Client: The target is a papain-family peptidase C1A domain-containing protein from Polysphondylium violaceum.

Target sequence: MPDFSEQELIDCTSNYGNSGCSGGWMHNCFRYIQENRGITQEMDYPYEGRVRQCLAFGERKYAPIYRYGMIPQHDENALADVVAFHGPVSVAYDASTREFMYYTKGIYFSESCDQKRVTHAVVAIGYGTLNGVDYWILKNSWGANWGEQGYFKMKRNTGDKCGIATASSYPML

Starting minibinder: EEAEVEHAFGRSSESAEEAFKRYLNEELGDDDDPEDRDLADPDDPDDPDDPDGRRVTLRQAARQAKRAIQILLIVRSA

Co-folded model of the target and the binder:
Amino acid sequence: MPDFSEQELIDCTSNYGNSGCSGGWMHNCFRYIQENRGITQEMDYPYEGRVRQCLAFGERKYAPIYRYGMIPQHDENALADVVAFHGPVSVAYDASTREFMYYTKGIYFSESCDQKRVTHAVVAIGYGTLNGVDYWILKNSWGANWGEQGYFKMKRNTGDKCGIATASSYPML
Amino acid sequence: EEAEVEHAFGRSSESAEEAFKRYLNEELGDDDDPEDRDLADPDDPDDPDDPDGRRVTLRQAARQAKRAIQILLIVRSA
């Protein structure tokens, strides 16, 4: 699988609403890639651990996205439709709860969740139901030994209590 | 058998879900990033404050945008 440059996105999305001090959103990254007509590879624009001047020149670009979509805010039904019929959706959610800090397996949920306090971003790849409990299937980025093979489940259809549909967007190739 | 899985990319089978997760993990490789585990700490006085309440870091936004594109490419090539 080609590895695309995170550093290019870090450096070059400041004009798209992202900021090193204020953080960023995935939809601003998608908009940049769409307008830039692609993104460079990691090997050509390697990660440096800090925000730098945008150095994306006339280098070869990959993965031009045709469009990107936004999930209507807090609409878990729309999120489910996109995941089922289009593909993966980048999402953010409240990961600041004690229940998430101690997560090892099962379905994550916390009554302490706040749909406006999205603190961590992951990718939604599916959803399901277990014993009458609806859940999202989410891919984390903490390795395959964390959670359930690097994935976790989050309670679904809760009125977006943990904010999974607060700032959700997806690429269209 | 124990779960009613409706979709792992539109598939409603628990065995298909596990097979797909395994396939994705093989295609993406190791994605353990220690910096990614460092969630914003609201008690750290040196953390940059976001007046609009945004807490997803710039690195996380870049990473998960890239991941969504990579996963979409994998799914479309399957």

Consultant: All structures and outcomes here are computed predictions, untested by experiment.

Client: What happens with binder mutations Phe20 to Glu, Leu58 to Phe and Leu73 to Phe?

Consultant: A predicted loss, so the start remains the working design. In the first helix, Glu20 gives up packing against target Ile125, plausibly because a charge suits that hydrophobic neighbor poorly. In the second, Phe58 reaches more target surface, while Phe73 leaves target Met1 and Phe4.

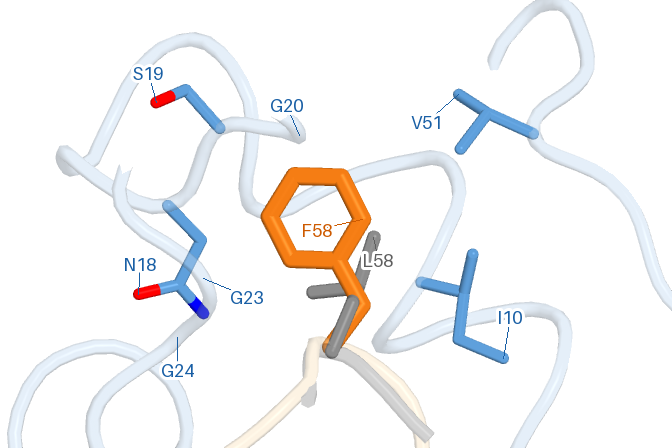
Leu58 to Phe near target Ile10 and Asn18, with the old side chain gray, the new orange and target residues blue. Here and below, any dashes link polar atoms that lie close in one sampled model; the description keeps to bonds found in a majority of the models.

Client: And Arg55 to Gln with Gln64 to Glu?

Consultant: No predicted change. Loop position 55 only grazes the target either way. Glu64, in the second helix, loses side-chain hydrogen bonds to target Ala121 and Ser141 but still packs against Ala121 and Val122.

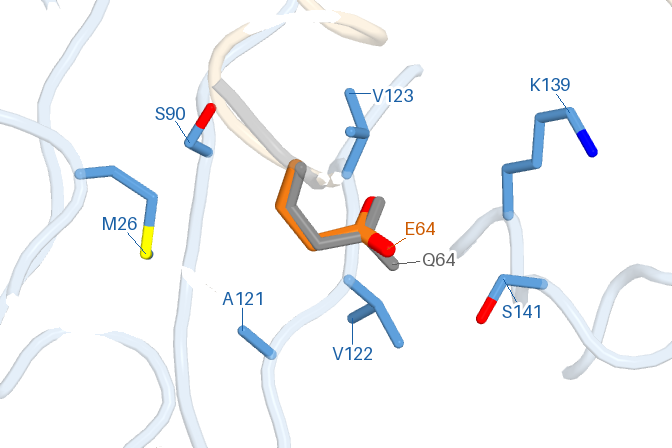
Gln64 to Glu beside target Ala121, Val122 and Ser141.

Client: What about Glu4 to Met, Lys66 to Val and Leu72 to Tyr?

Consultant: The prediction holds level. Met4 loses the strand's backbone pairing with target Thr129, and uncharged Val66 forfeits salt bridges to target Asp3 and Glu6. Tyr72 stays against target Pro88 and Leu173, and new packing elsewhere may compensate.

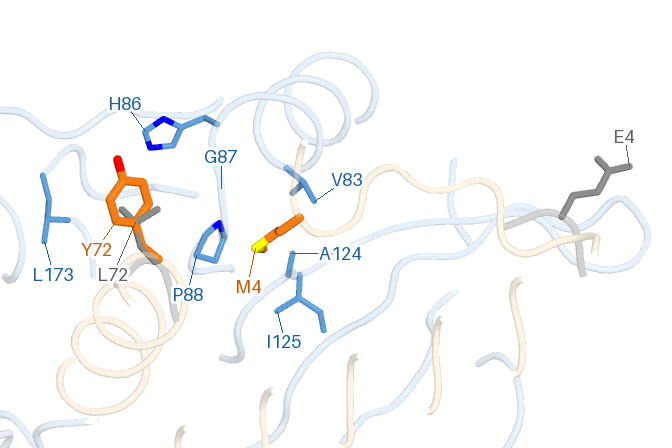
Leu72 to Tyr and Glu4 to Met, with target Val83, Pro88 and Leu173.

Client: Glu6 to Phe, Asp31 to Glu and Asp50 to Thr?

Consultant: Predicted binding is similar. The binder's strand shifts, with Phe6 meeting target Ile137 instead of Tyr127. In the long loop, Glu31 keeps its charge yet loses the salt bridge to target Lys139, and Thr50 hardly makes contact.

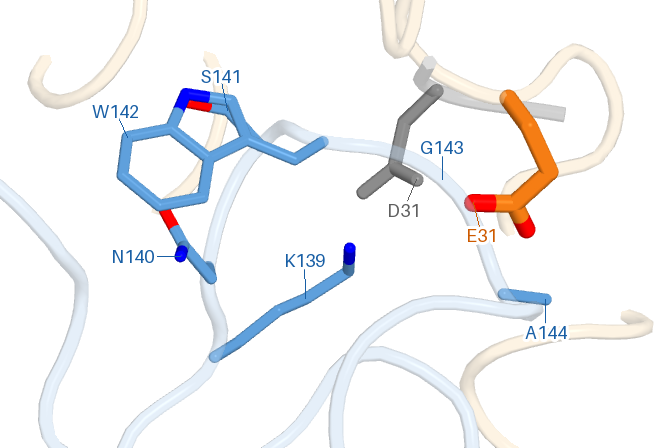
Asp31 to Glu near target Lys139 and Gly143.

Client: How do Val5 to Ile, Asp32 to Glu and Leu39 to Ala fare?

Consultant: They make no predicted difference. Positions 5 and 39 had little contact to lose, and the longer Glu32 still rests on target Trp142 and Gly143.

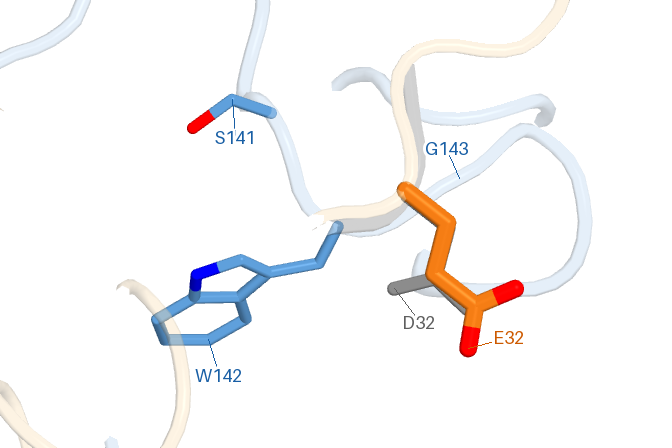
Asp32 to Glu beside target Trp142 and Gly143.

Client: Asp36 to Tyr with Arg63 to Ser?

Consultant: Neither a predicted gain nor a loss. Loop residue Tyr36 packs against target Ser141 and Trp142 without the aspartate's hydrogen bonds. On the second helix, Ser63 replaces a salt bridge to target Glu6 with a hydrogen bond.

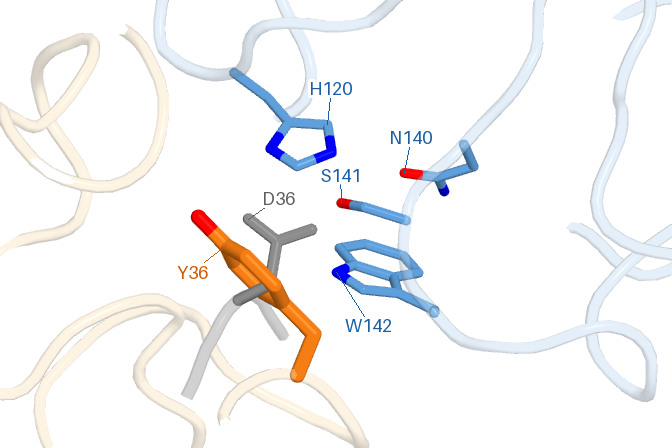
Asp36 to Tyr beside target Ser141 and Trp142.

Client: What of Glu17 to Ile, Leu24 to Ile and Leu73 to Arg?

Consultant: This is a better predicted binder and becomes the working design. In the first helix, Ile17 loosens contact with target Ile137, while Ile24 settles against target Lys139. Arg73 moves from target Met1, Phe4 and Leu173 to Ala63. Binder Phe9 gains backbone hydrogen bonds, and binder Lys21 and Arg67 no longer crowd target lysines. Less repulsion may help, but no mutation can be credited alone.

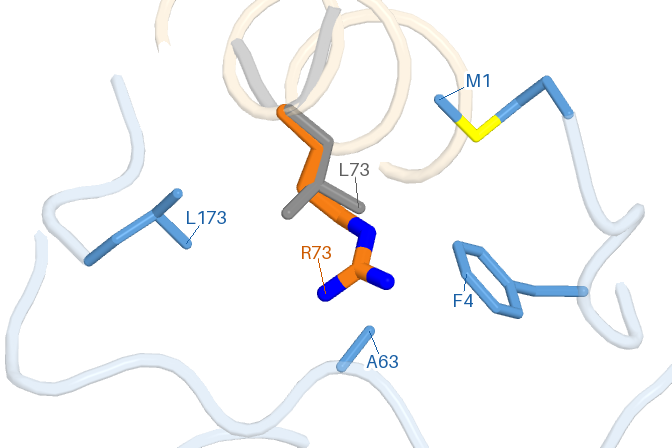
Leu73 to Arg with target Met1, Phe4, Ala63 and Leu173.

Client: Phe9 to Gly, Arg54 to Pro and Leu58 to Val?

Consultant: The design matches the working design's predicted binding. Gly9, just past the strand, sheds the ring's packing on target Gly87, Pro88 and Ile125. Pro54 stays peripheral, and the smaller Val58 still reaches target Ile10 and Asn18.

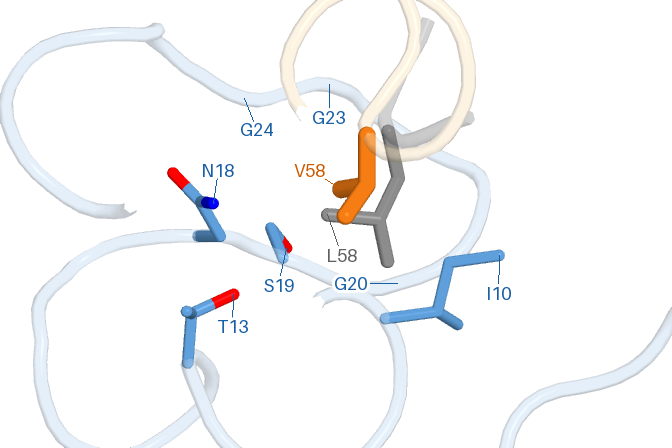
Leu58 to Val near target Ile10, Asn18 and Gly23.

Client: And Asp36 to Arg with Asp49 to Pro?

Consultant: No predicted shift. Arg36 loses hydrogen bonds but, like tyrosine, stays against target Trp142, suggesting charge matters little here. Loop position 49 makes no lasting contact either way.

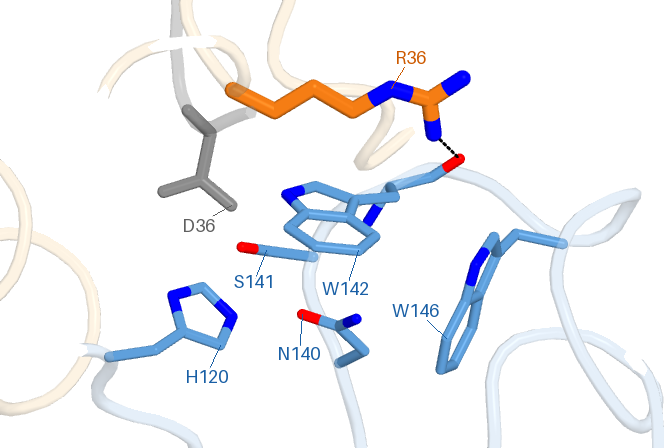
Asp36 to Arg near target Ser141 and Trp142.

Client: What about Glu27 to Ile with Leu58 to Val?

Consultant: A predicted gain, and both mutations join the working design. Ile27, in the first helix, swaps a backbone hydrogen bond with target Met1 for packing, which suits methionine's nonpolar side chain. Val58 keeps target Ile10 and Asn18 and adds Ser19 and Gly23. Binder Ala8 and Ile71 now pack on target Ile125, and Phe9 pairs with its backbone. Val58 also appeared in an unchanged design, so Ile27 may matter, though neither is isolated.

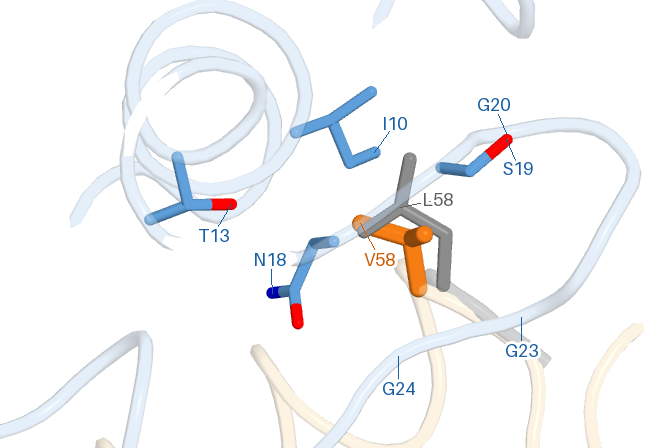
Leu58 to Val with target Ile10, Asn18, Ser19 and Gly23.

Client: Leu39 to Arg, Arg55 to Lys and Gln64 to Met?

Consultant: Predicted binding stays put. Arg39 exchanges packing on target Ala95, Phe100, His120 and Trp142 for a hydrogen bond to Thr119's backbone. Lys55 meets target Ser22 and Gly23. Nonpolar Met64 lies against target Met26, Ala121 and Val122, so glutamine's hydrogen bonds look dispensable.

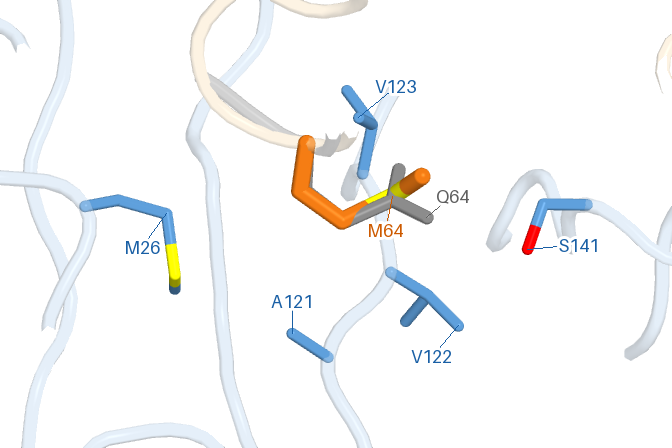
Gln64 to Met among target Met26, Ala121 and Val122.

Client: His7 to Val, Lys21 to Phe and Tyr23 to Arg?

Consultant: That yields a poorer predicted binder. Val7 loses backbone pairing and packing with target Tyr127, and binder Ala8 and Phe9 release target Ile125. Phe21 adds hydrophobic contacts but drops a backbone hydrogen bond to target Tyr151, while position 23 stays clear. The disturbed strand is a plausible cause.

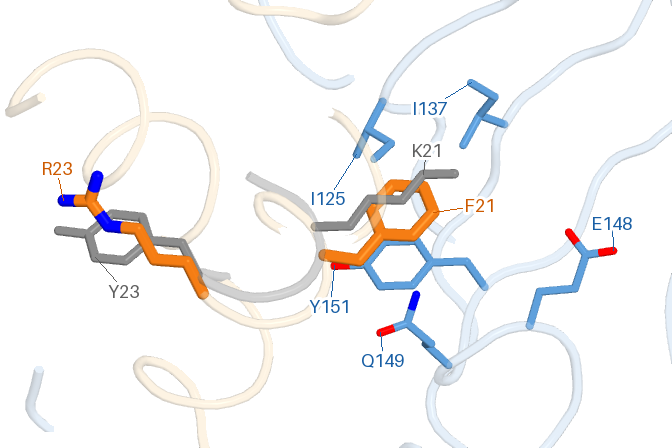
Lys21 to Phe and Tyr23 to Arg, with target Ile125, Ile137 and Tyr151.

Client: How about Gly10 to Asp, Glu35 to Gln and Arg55 to Val?

Consultant: These loop mutations bring a predicted loss. Gln35 retains its hydrogen bond to target Tyr47 but not its packing, and Asp10 and Val55 only brush the surface. Binder Ala8 and Phe9 again leave target Ile125, perhaps because the neighboring turn needs glycine's flexibility.

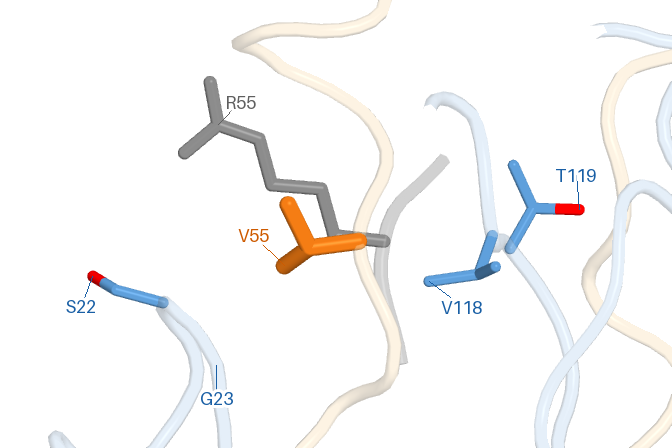
Arg55 to Val near target Ser22, Val118 and Thr119.

Client: Glu4 to Asp, Ala8 to Leu and Gln60 to Met?

Consultant: The predicted result is a tie. Asp4 preserves pairing with target Thr129, which uses only backbone atoms. Leu8 covers target Ile125 and Ile137, although binder Phe9's backbone bond goes. Helical Met60 packs on target His120 instead of hydrogen bonding to it.

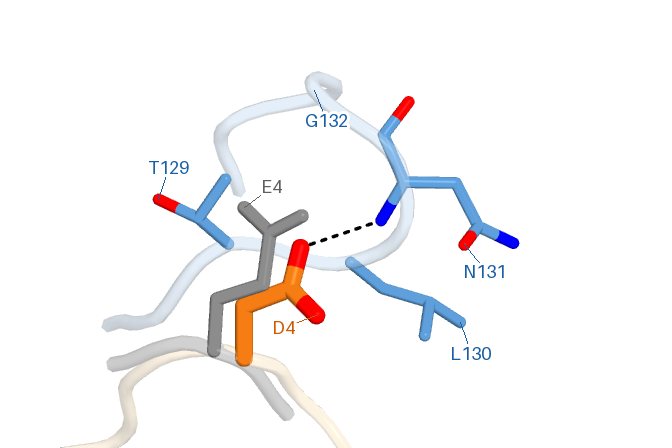
Glu4 to Asp beside target Thr129.

Client: Ala3 to Asp with Phe9 to Leu?

Consultant: Predicted binding is unchanged. Asp3, just before the strand, hydrogen bonds to target Asn131. Leu9, still hydrophobic, keeps both packing and backbone pairing with target Ile125, though binder Ala8 loses contact there.

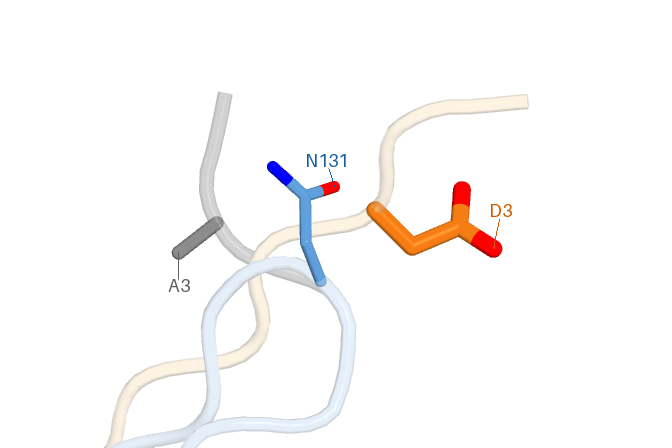
Ala3 to Asp near target Asn131, with the old binder overlaid on the new pose.

Client: And Phe9 to Val with Asp32 to Pro?

Consultant: The pair makes a poorer predicted binder. Val9 moves from target Ile125 to Val83 and Gly87, and binder Ala8 also lets go. Pro32 leaves target Trp142, and binder Asp31 loses its hydrogen bond to target Gly143. Proline may distort this loop, but either mutation could be responsible.

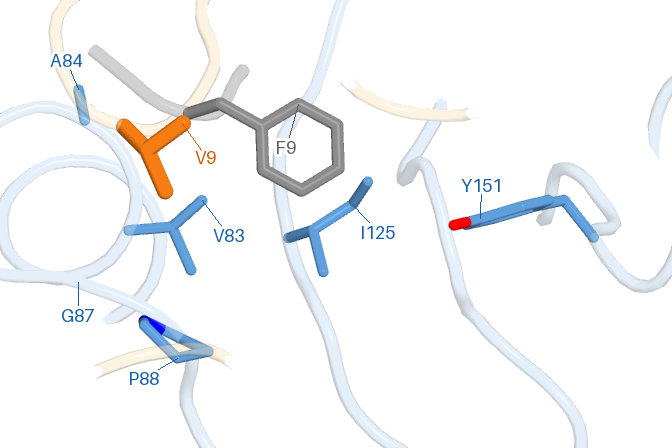
Phe9 to Val with target Val83, Gly87 and Ile125.

Client: Glu1 to Asp with Asn25 to Ala?

Consultant: It comes out as a predicted loss. The shorter terminal Asp1 misses target Asn131, and Ala25, in the first helix, lacks the amide that bonded to target Gln149's backbone. Binder Ala8 and Phe9 also detach from target Ile125, which these local changes don't readily explain.

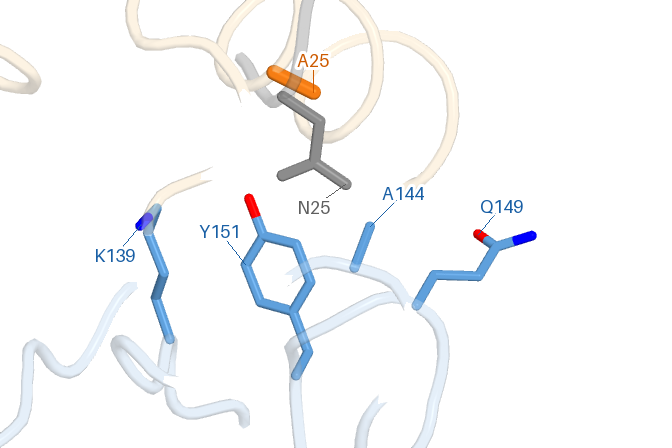
Asn25 to Ala near target Gln149 and Tyr151.

Client: Which design is best overall, and what does this target want?

Consultant: The best predicted binder, with a confidently modelled interface, carries Glu17 to Ile, Leu24 to Ile, Glu27 to Ile, Leu58 to Val and Leu73 to Arg: EEAEVEHAFGRSSESAIEAFKRYINEILGDDDDPEDRDLADPDDPDDPDDPDGRRVTVRQAARQAKRAIQILRIVRSA

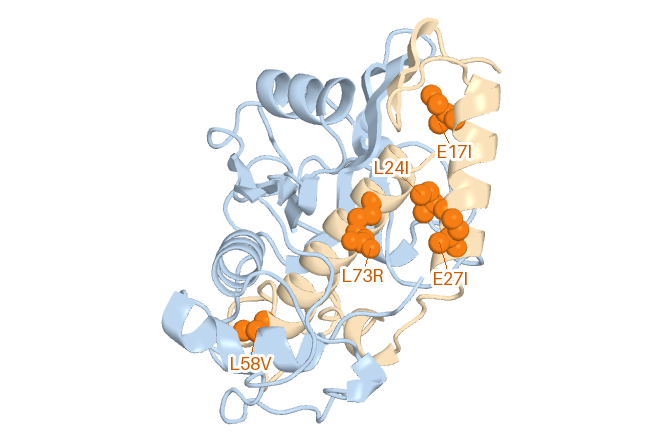
The whole final complex, target pale blue and binder pale orange, with side chains changed from the start as orange spheres.

Consultant: The predictions favor a binder strand, positions 4 to 9, paired along target Ile125 to Thr129, with nonpolar side chains at 8 and 9. The first helix offers Ile24 to target Lys139, Ile27 to target Met1 and Asn25's amide to target Gln149. The loop at 31 to 37 wraps target Trp142, accepting varied side chains at 36.

The second helix supplies a broad contact face, though much of it was never mutated. Small Ala61 and Ala65 sit against target Met26, hydrophobic Ile69, Ile71 and Leu72 cover the patch around target Phe30, Pro88 and Pro171, and basic residues at 59, 63 and 66 meet target Glu6. Positions 60 and 64 tolerate methionine.

Since mutations came in groups, the cautions are tentative. The predictions favor avoiding a charge at 20, proline at 32, removal of Asn25's amide, and changes that pull both 8 and 9 off target Ile125.